# Reshaping a minibinder against the LRP3 CUB domain

The binder covered a patch of loops and a short helix on the CUB domain of human low-density lipoprotein receptor-related protein 3 (LRP3), a surface where tyrosines lay among arginines and an aspartate. All structures and binding outcomes described here came from computation, and none was measured.

Target sequence: CGRRLGSFYGSFASPDLFGAARGPSDLHCTWLVDTQDSRRVLLQLELRLGYDDYVQVYEGLGERGDRLLQTLSYRSNHRPVSLEAAQGRLTVAYHARARSAGHGFNATYQVK

Starting binder, 89 residues: SGELIQKLMDLIIDIADEMGLSESVRDQIYDVFDELVEAFDDGFDKKSLKKVMKKAKKQFKKLDKNKGGTFTRFYDALTSSPKFKKLLN

In silico complex, binder last:
């Protein structure tokens, strides 16, 4: 799950945002944002994560540990989250535990 | 098992917001509950919730140095909440 996005602005969301039952396996979804522009990209997140779910945001394309900007947890639920990445590229990874009671996330991004 | 924990943590966040607590105070509250909840490895039920609340009360008193400060007021606000009482039913 997840996809590549190439526009200067856009939106995406975790699957099953509205309470779909989770299967017996952990979920790992990845979104790759490549605006093909050298400006910074602003990412805005709205989180409804389950207790053991998390979102990791990386600068650039791919889930590289040395480019990790932030790991987001339930602690950021009900609050707007804003992050910026250089070079118009970022990666959002969503991790949900099997049978999670969470409702995932919604994201928007735009070149600044 | 995750559903009860989810509802508890959502309520904790809501109460902290209503009280206007600082980020530092919020992080200490979340740390207390994360530690206590992580001690349960076979599921989290209403019995587990009662145990967590008893232990949280003790830890909050220690954080206030038994002076009835911010952490004790948070505990009282949480446990007096209609939504919290609903979790125990």
């Amino acid at each position: 799950c997840g996809r590549r996005l190439g526009s200067f602005y856009g939106s995406f969301a975790s699957p099953d945002l509205f309470g779909a039952a989770r299967g017996p396996s952990d979920l790992h979804c990845t979104w790759l944002v490549d605006t093909q522009d050298s400006r910074r990209v602003l990412l805005q997140l709205e989180l409804r994560l389950g207790y053991d779910d998390y979102v990791q945001v990386y600068e650039g394309l791919g889930e590289r540990g040395d480019r990790l900007l932030q790991t987001l947890s339930y602690r950021s639920n009900h609050r707007p989250v804003s992050l910026e990445a250089a070079q118009g590229r970022l990666t959002v990874a969503y991790h949900a535990r099997a049978r999670s009671a969470g409702h995932g996330f919604n994201a928007t991004y735009q070149v600044k | 098992s995750g559903e009860l924990i989810q509802k508890l943590m959502d309520l904790i966040i809501d109460i902290a917001d209503e009280m206007g607590l600082s980020e530092s105070v919020r992080d200490q509250i979340y740390d207390v509950f994360d530690e206590l909840v992580e001690a349960f490895d076979d599921g989290f039920d209403k019995k587990s919730l009662k145990k967590v609340m008893k232990k949280a009360k003790k830890q909050f008193k220690k954080l206030d140095k038994n002076k009835g400060g911010t952490f004790t007021r948070f505990y009282d606000a949480l446990t007096s909440s209609p939504k919290f009482k609903k979790l125990l039913n």

The binder faced this patch with its first two helices. From helix 1, I5 rested on target Y51, M9 on Y51 and Y74, and I13 on Y74, while Q6 hydrogen-bonded to the backbone of target L49 and Y51. From helix 2, Y30 lay against target R75 and V37 against Y51, and D34 hydrogen-bonded to both tyrosines. Binder D27, D31 and D34 formed salt bridges with target R75, and D17 and E23 with R79.

Each round applied mutations to the parent, meaning the best design up to that point.

## Round 1: E3Y+R26D+Y30Q+V37F

E3Y+R26D+Y30Q+V37F was predicted to bind far more loosely than the parent. No reliable bound arrangement emerged. Binder R26 had sat near the like-charged target R79, so aspartate looked reasonable there, but Y30Q removed the ring against target R75 and V37F added bulk beside Y51. E3 had held no lasting contact. The damage could not be assigned to one mutation.

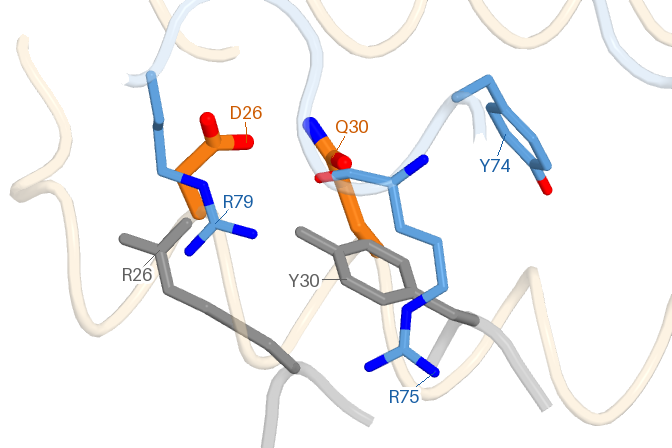
Binder mutations Y30Q and R26D near target Y74, R75 and R79, with old side chains gray, new ones orange and target residues blue. In every panel, a dashed line is a polar contact in that particular model; the discussion ignores those that don't recur across predictions.

## Round 2: G2V+V37G+E38I

G2V+V37G+E38I seemed not to matter for predicted binding, and the parent stayed. The new V2 only grazed target R99 and A101. Binder positions 37 and 38 lost touch with target Y51, and D34 stopped packing on Y74. The V37 contact was apparently dispensable, unless the other mutations offset its loss.

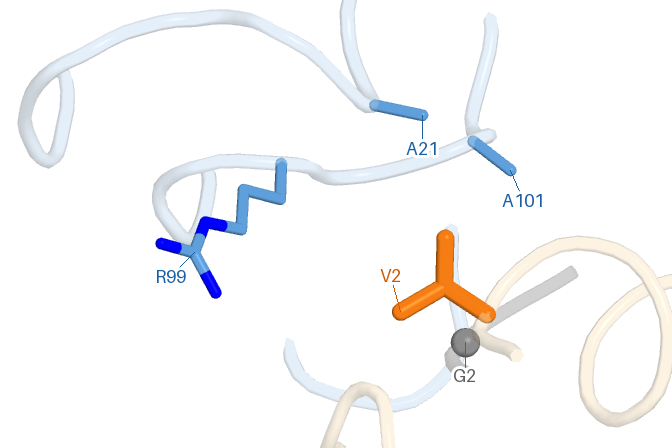
G2V beside target A21, R99 and A101.

## Round 3: Y30F+D41R

Y30F+D41R left the predicted affinity higher, and this variant became the parent. Binder Y30 had packed against target R75 alone, whereas F30, lacking the hydroxyl, also reached Y74. In the loop after helix 2, D41 had made no stable contact, but R41 lay against target Y51 and formed a salt bridge with D52. Better ring packing and a complementary charge were both plausible contributors.

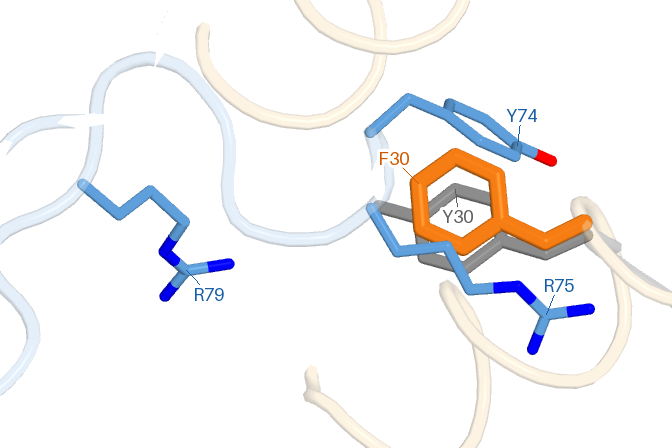
Y30F with target Y74, R75 and R79.

## Round 4: D17R+F30V+R41Q

The binder was changed by D17R+F30V+R41Q, and a large impairment of predicted binding followed. The complex could not be modelled with confidence. Valine was probably too short to span target Y74 and R75 as F30 had, and glutamine lacked the charge that paired R41 with target D52. D17R also put a positive charge where the parent had lightly touched target R79.

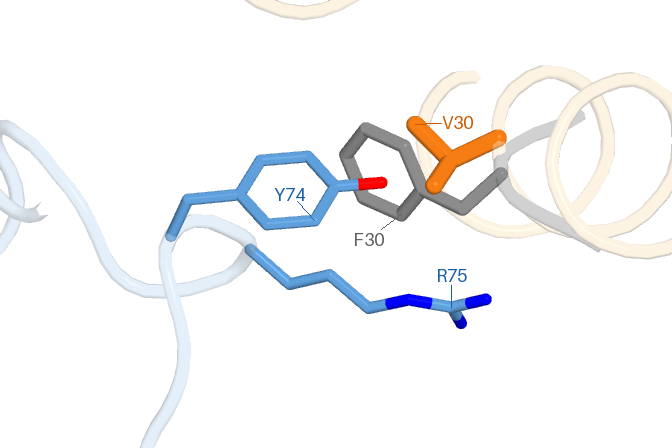
F30V with target Y74 and R75.

## Round 5: Q6N+G43S+K57R

Q6N+G43S+K57R was computed to bind more tightly than the parent and replaced it. The shorter N6 gave up the hydrogen bond to the backbone of target L49, but kept the one to Y51 and still packed on G50 and A101. Binder D10 gained a hydrogen bond to target H78. Positions 43 and 57 stayed off the interface. Helix 1 may have settled more favorably, though Q6N was not tested alone.

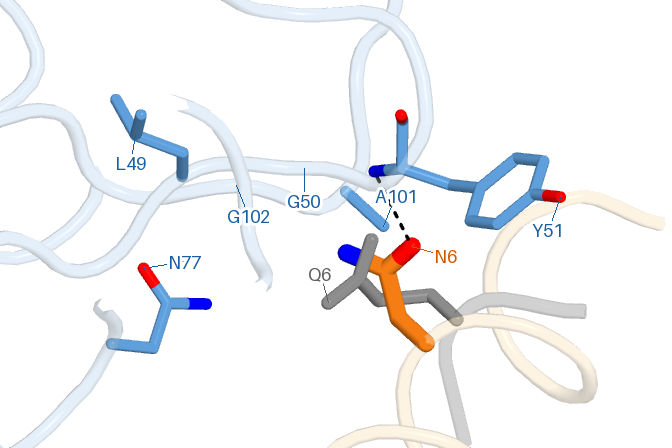
Q6N among target L49, G50, Y51 and A101.

## Round 6: R26M+D31A+R41K

R26M+D31A+R41K seemed to hurt predicted binding badly, leaving no dependable model of the complex. In the parent, binder R26 hydrogen-bonded to the backbone of target R75 and packed on R79, while D31 paired with R75. Methionine and alanine could not supply those polar interactions. Lysine kept the charge at position 41 but lacked arginine's flat end, which suits packing against a ring such as target Y51.

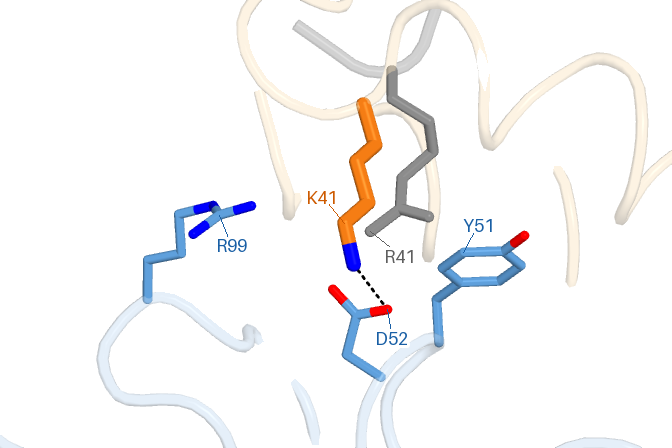
R41K near target Y51, D52 and R99.

## Round 7: I5Q+F30L

With I5Q+F30L, the modelled affinity came out far lower. Binder Q5 still packed on target Y51, but L30 touched only R75 and no longer Y74. Binder E3 gained contact with target A101, while D10 lost its hydrogen bond to H78, D34 its hydrogen bond to Y51, and R26 its packing on R79. Such scattered losses suggested that the whole interface had shifted.

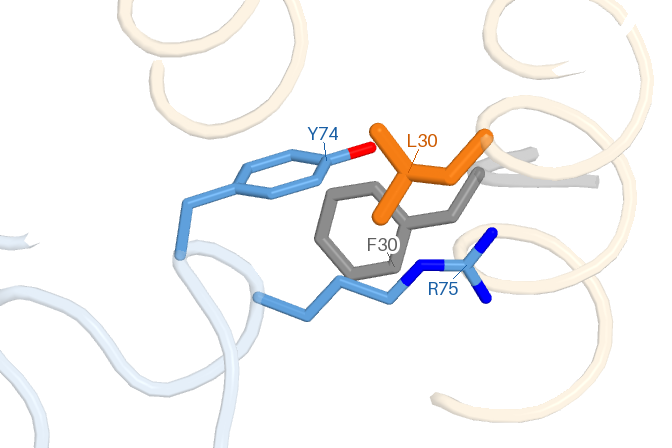
F30L with target Y74 and R75.

## Round 8: D17E+D34M

The binder received D17E+D34M, and its predicted binding was severely impaired. No convincing complex was obtained. D17E was a conservative change at a position that only brushed target R79. D34M was the likelier cause, since it removed the carboxylate that hydrogen-bonded to target Y51 and Y74 and paired with R75.

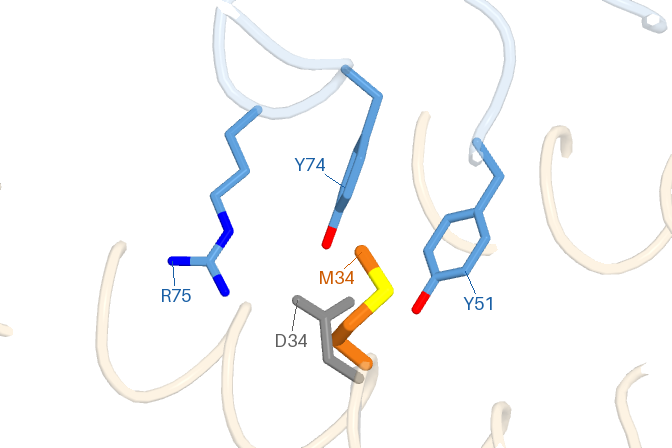
D34M near target Y51, Y74 and R75, with the variant laid onto the parent's pose.

## Round 9: N6F+R41Y

N6F+R41Y was expected to bind more loosely than the parent. Binder F6 spread over target L49, G50, A101 and G102 but lost the hydrogen bond to the Y51 backbone. Y41 packed on target Y51, D52 and R97, and offered D52 a hydrogen bond in place of the salt bridge. Binder D10 added packing on target H78, and D34 a backbone hydrogen bond with Y51. The broader contact apparently did not repay the polar interactions surrendered.

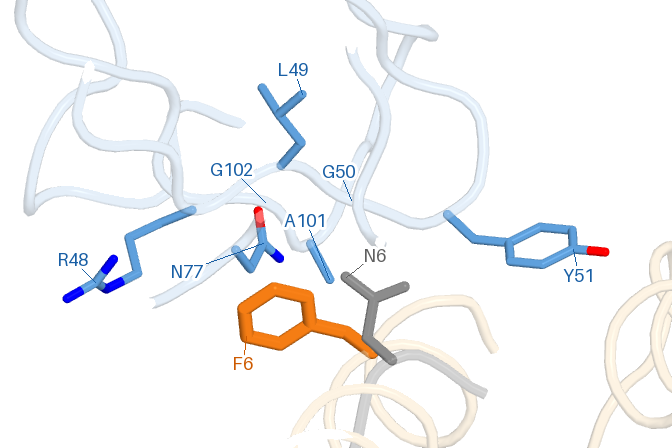
N6F among target L49, G50, Y51, A101 and G102.

## Round 10: R26F+A77R+F84I+K85Q

R26F+A77R+F84I+K85Q appeared to do great harm to predicted binding. Binder F26 still packed on target R79 but could not hydrogen-bond to the R75 backbone, and D34 lost its packing on Y51. Removing the like charge near R79 brought no evident reward. The other mutations lay away from the target in helices 4 and 5, although they might have affected the fold.

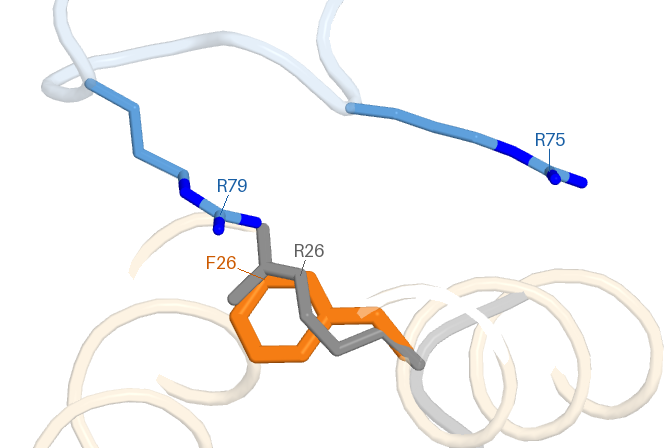
R26F with target R75 and R79.

## Round 11: D10E+R26F+K86A

D10E+R26F+K86A left the computed affinity much lower. The longer E10 lost the hydrogen bond to target H78, which instead met binder F26 and hydrogen-bonded to E23. Binder D27 lost its salt bridge to target R75, and D34 came away from Y51. Position 86 made no contact. This repeat of R26F with different companions strengthened the suspicion that phenylalanine fitted poorly there.

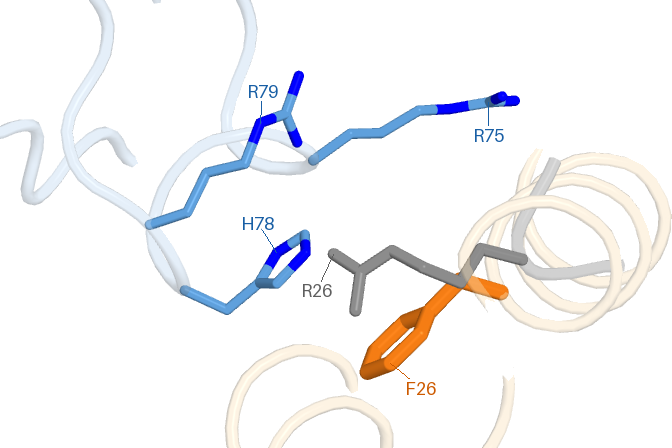
R26F with target R75, H78 and R79.

## Round 12: D14E+V25Q+T70I+F84L

The binder was changed by D14E+V25Q+T70I+F84L, and predicted binding was enhanced, making this the new parent. None of these positions held a lasting contact with the target before or after, so the contacts did not explain the gain. Glutamate and glutamine generally suit helices better than aspartate and valine, but any such benefit here remained conjecture.

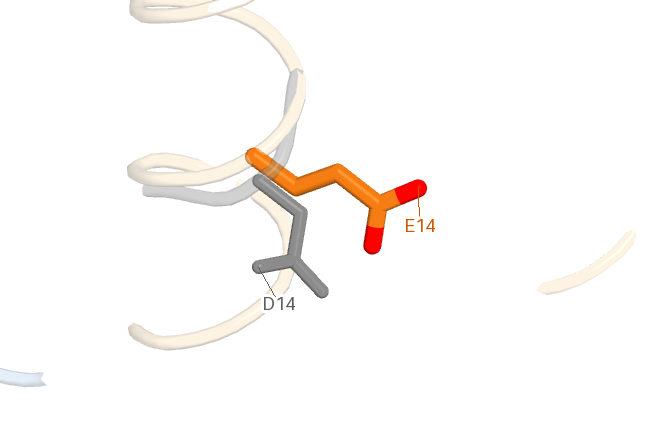
D14E, with no target residue close enough to be drawn.

## Round 13: D34F+R41K

D34F+R41K was modelled as a far looser binder than the parent, with no trustworthy placement on the target. Phenylalanine, like methionine earlier, could not reproduce the bonds from binder D34 to target Y51, Y74 and R75. R41K may have added to the damage by altering the contact with target Y51 and D52.

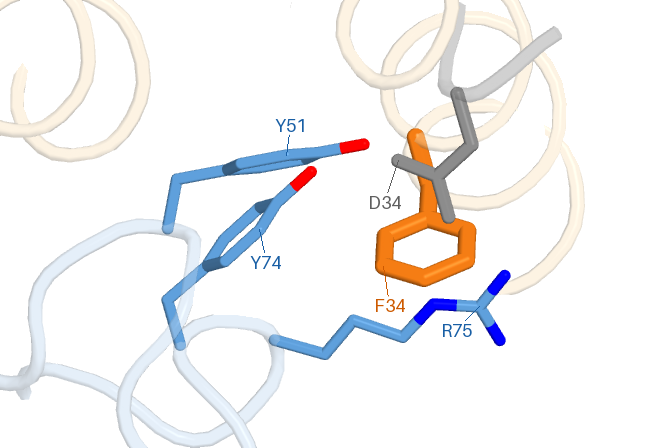
D34F with target Y51, Y74 and R75.

## Round 14: I5Q+N6H+E23R

I5Q+N6H+E23R seemed to hurt predicted binding greatly. Binder Q5 now only skimmed target Y51. H6 traded contact with target G50 and the Y51 backbone for packing on Y51 and R97 and a hydrogen bond to D52. E23R reversed a charge and broke the salt bridge to target R79. Binder R26 also stopped packing on R79, and Y51 lost the D34 hydrogen bond and the R41 packing, so both ends of the site were disturbed.

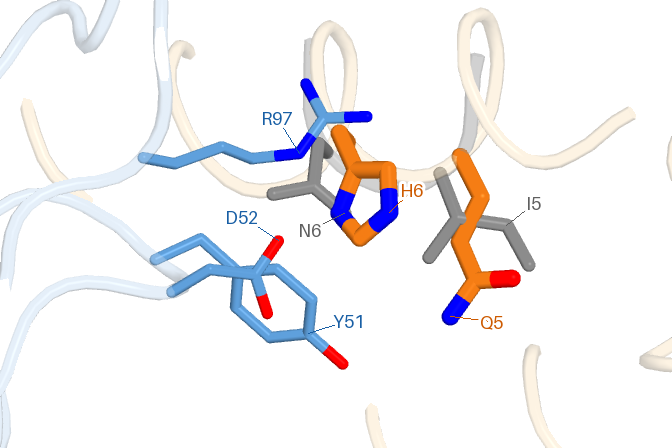
N6H and I5Q near target Y51, D52 and R97, with the old binder laid onto the new pose.

## Round 15: E14D+F30Y+T79V

After E14D+F30Y+T79V, the expected affinity was lower. Binder Y30 again packed on target R75 without reaching Y74, which supported a preference for phenylalanine, though positions 14 and 79 also changed away from the interface. Binder E3 and I13 gained contact with target A101 and Y74, respectively, while D10 lost its hydrogen bond to H78 and R26 its packing on R79.

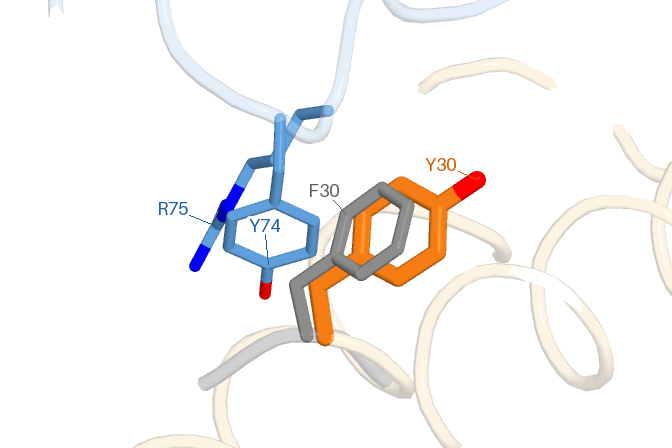
F30Y with target Y74 and R75.

## Round 16: N6F+M9T+D17W+R26D

The binder took on N6F+M9T+D17W+R26D, and predicted binding was impaired. F6 again exchanged the hydrogen bond to the target Y51 backbone for wider packing, while T9 still touched Y51 and Y74. W17 packed on target R79 instead of pairing with it. D26 formed a salt bridge there but lost the hydrogen bond to the R75 backbone. The new charge pair evidently could not offset the other changes.

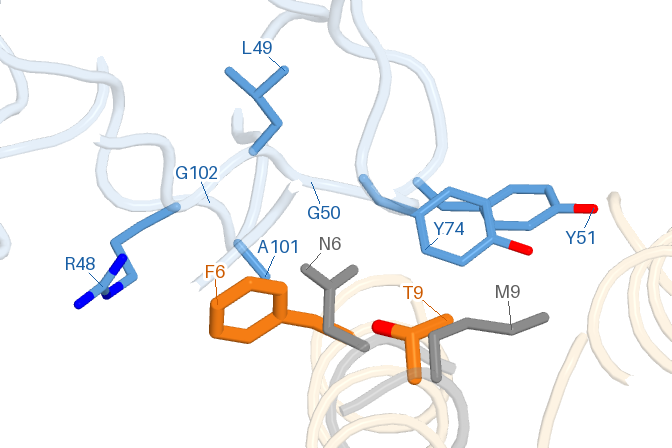
N6F and M9T with target L49, G50, Y51, Y74 and A101.

## Round 17: M9Y+V37W

M9Y+V37W was predicted to bind much more loosely than the parent. Binder Y9 still met target Y51 and Y74, W37 still met Y51, and I13 gained contact with N77. However, binder D34 lost its hydrogen bond to target Y51, and R26 its packing on R79. The larger rings probably crowded the tyrosines.

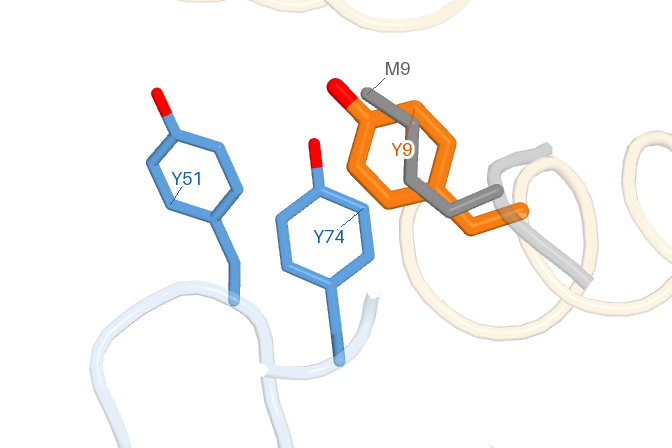
M9Y with target Y51 and Y74.

## Round 18: E23A+F30N+D34F+R41G

E23A+F30N+D34F+R41G appeared very damaging to predicted binding, and no credible complex was found. Together these mutations removed the binder's E23 salt bridge to target R79, the F30 ring against Y74 and R75, the D34 carboxylate and the R41 link to Y51 and D52. Their separate costs could not be distinguished.

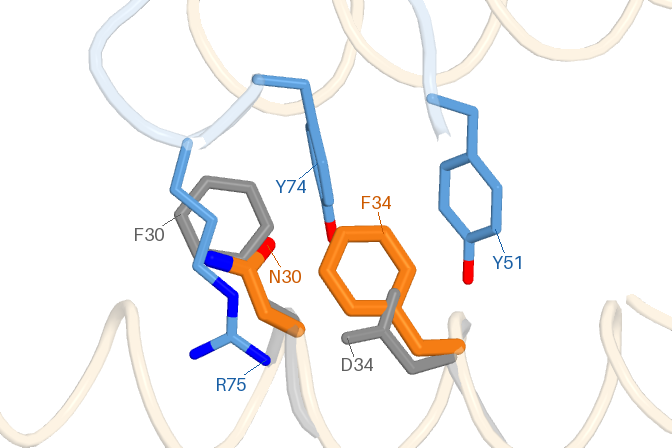
D34F and F30N near target Y51, Y74 and R75, with the variant laid onto the parent's pose.

## The resulting design and what the target favored

The best design was the round 12 parent, carrying Q6N+D14E+V25Q+Y30F+D41R+G43S+K57R+T70I+F84L. It was predicted to bind far better than the start, with a confidently modelled interface.

Final sequence: SGELINKLMDLIIEIADEMGLSESQRDQIFDVFDELVEAFRDSFDKKSLKKVMKKARKQFKKLDKNKGGIFTRFYDALTSSPKLKKLLN

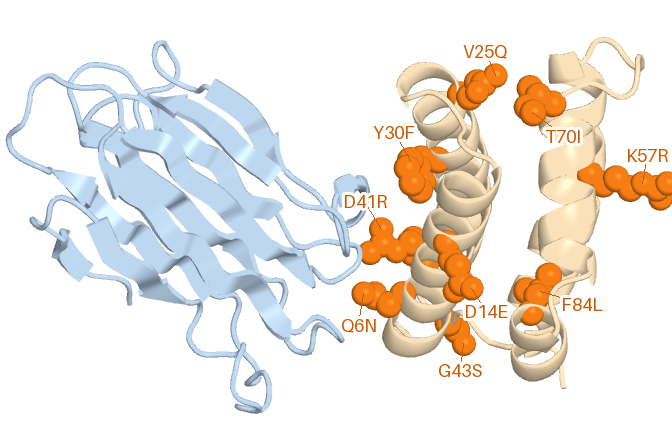
The final complex, with the target pale blue, the binder pale orange and side chains that differ from the start as orange spheres.

Because mutations always came in groups, each preference was an inference. The predictions favored a central aspartate at binder position 34, linking target Y51, Y74 and R75. Every variant that replaced it with a hydrophobic residue lacked a reliable complex. They also favored phenylalanine at 30, spanning target Y74 and R75, and arginine at 41, lying on Y51 and pairing with D52.

Around these, the favored design kept moderately sized hydrophobic side chains at binder positions 5, 9 and 37 against the target tyrosines, although 37 tolerated glycine in one variant. A small amide at 6 bonded to the target Y51 backbone, and aspartate at 10 to H78. Acids at binder 17 and 23 faced target R79, and those at 27 and 31 faced R75. Arginine at 26 bonded to the R75 backbone, and every variant replacing it fared worse despite the nearby like charge.

The predictions disfavored reversing the acidic charges facing target R79, shrinking the ring at binder position 30, adding bulky rings around target Y51, and trading well-placed hydrogen bonds or salt bridges for broader packing.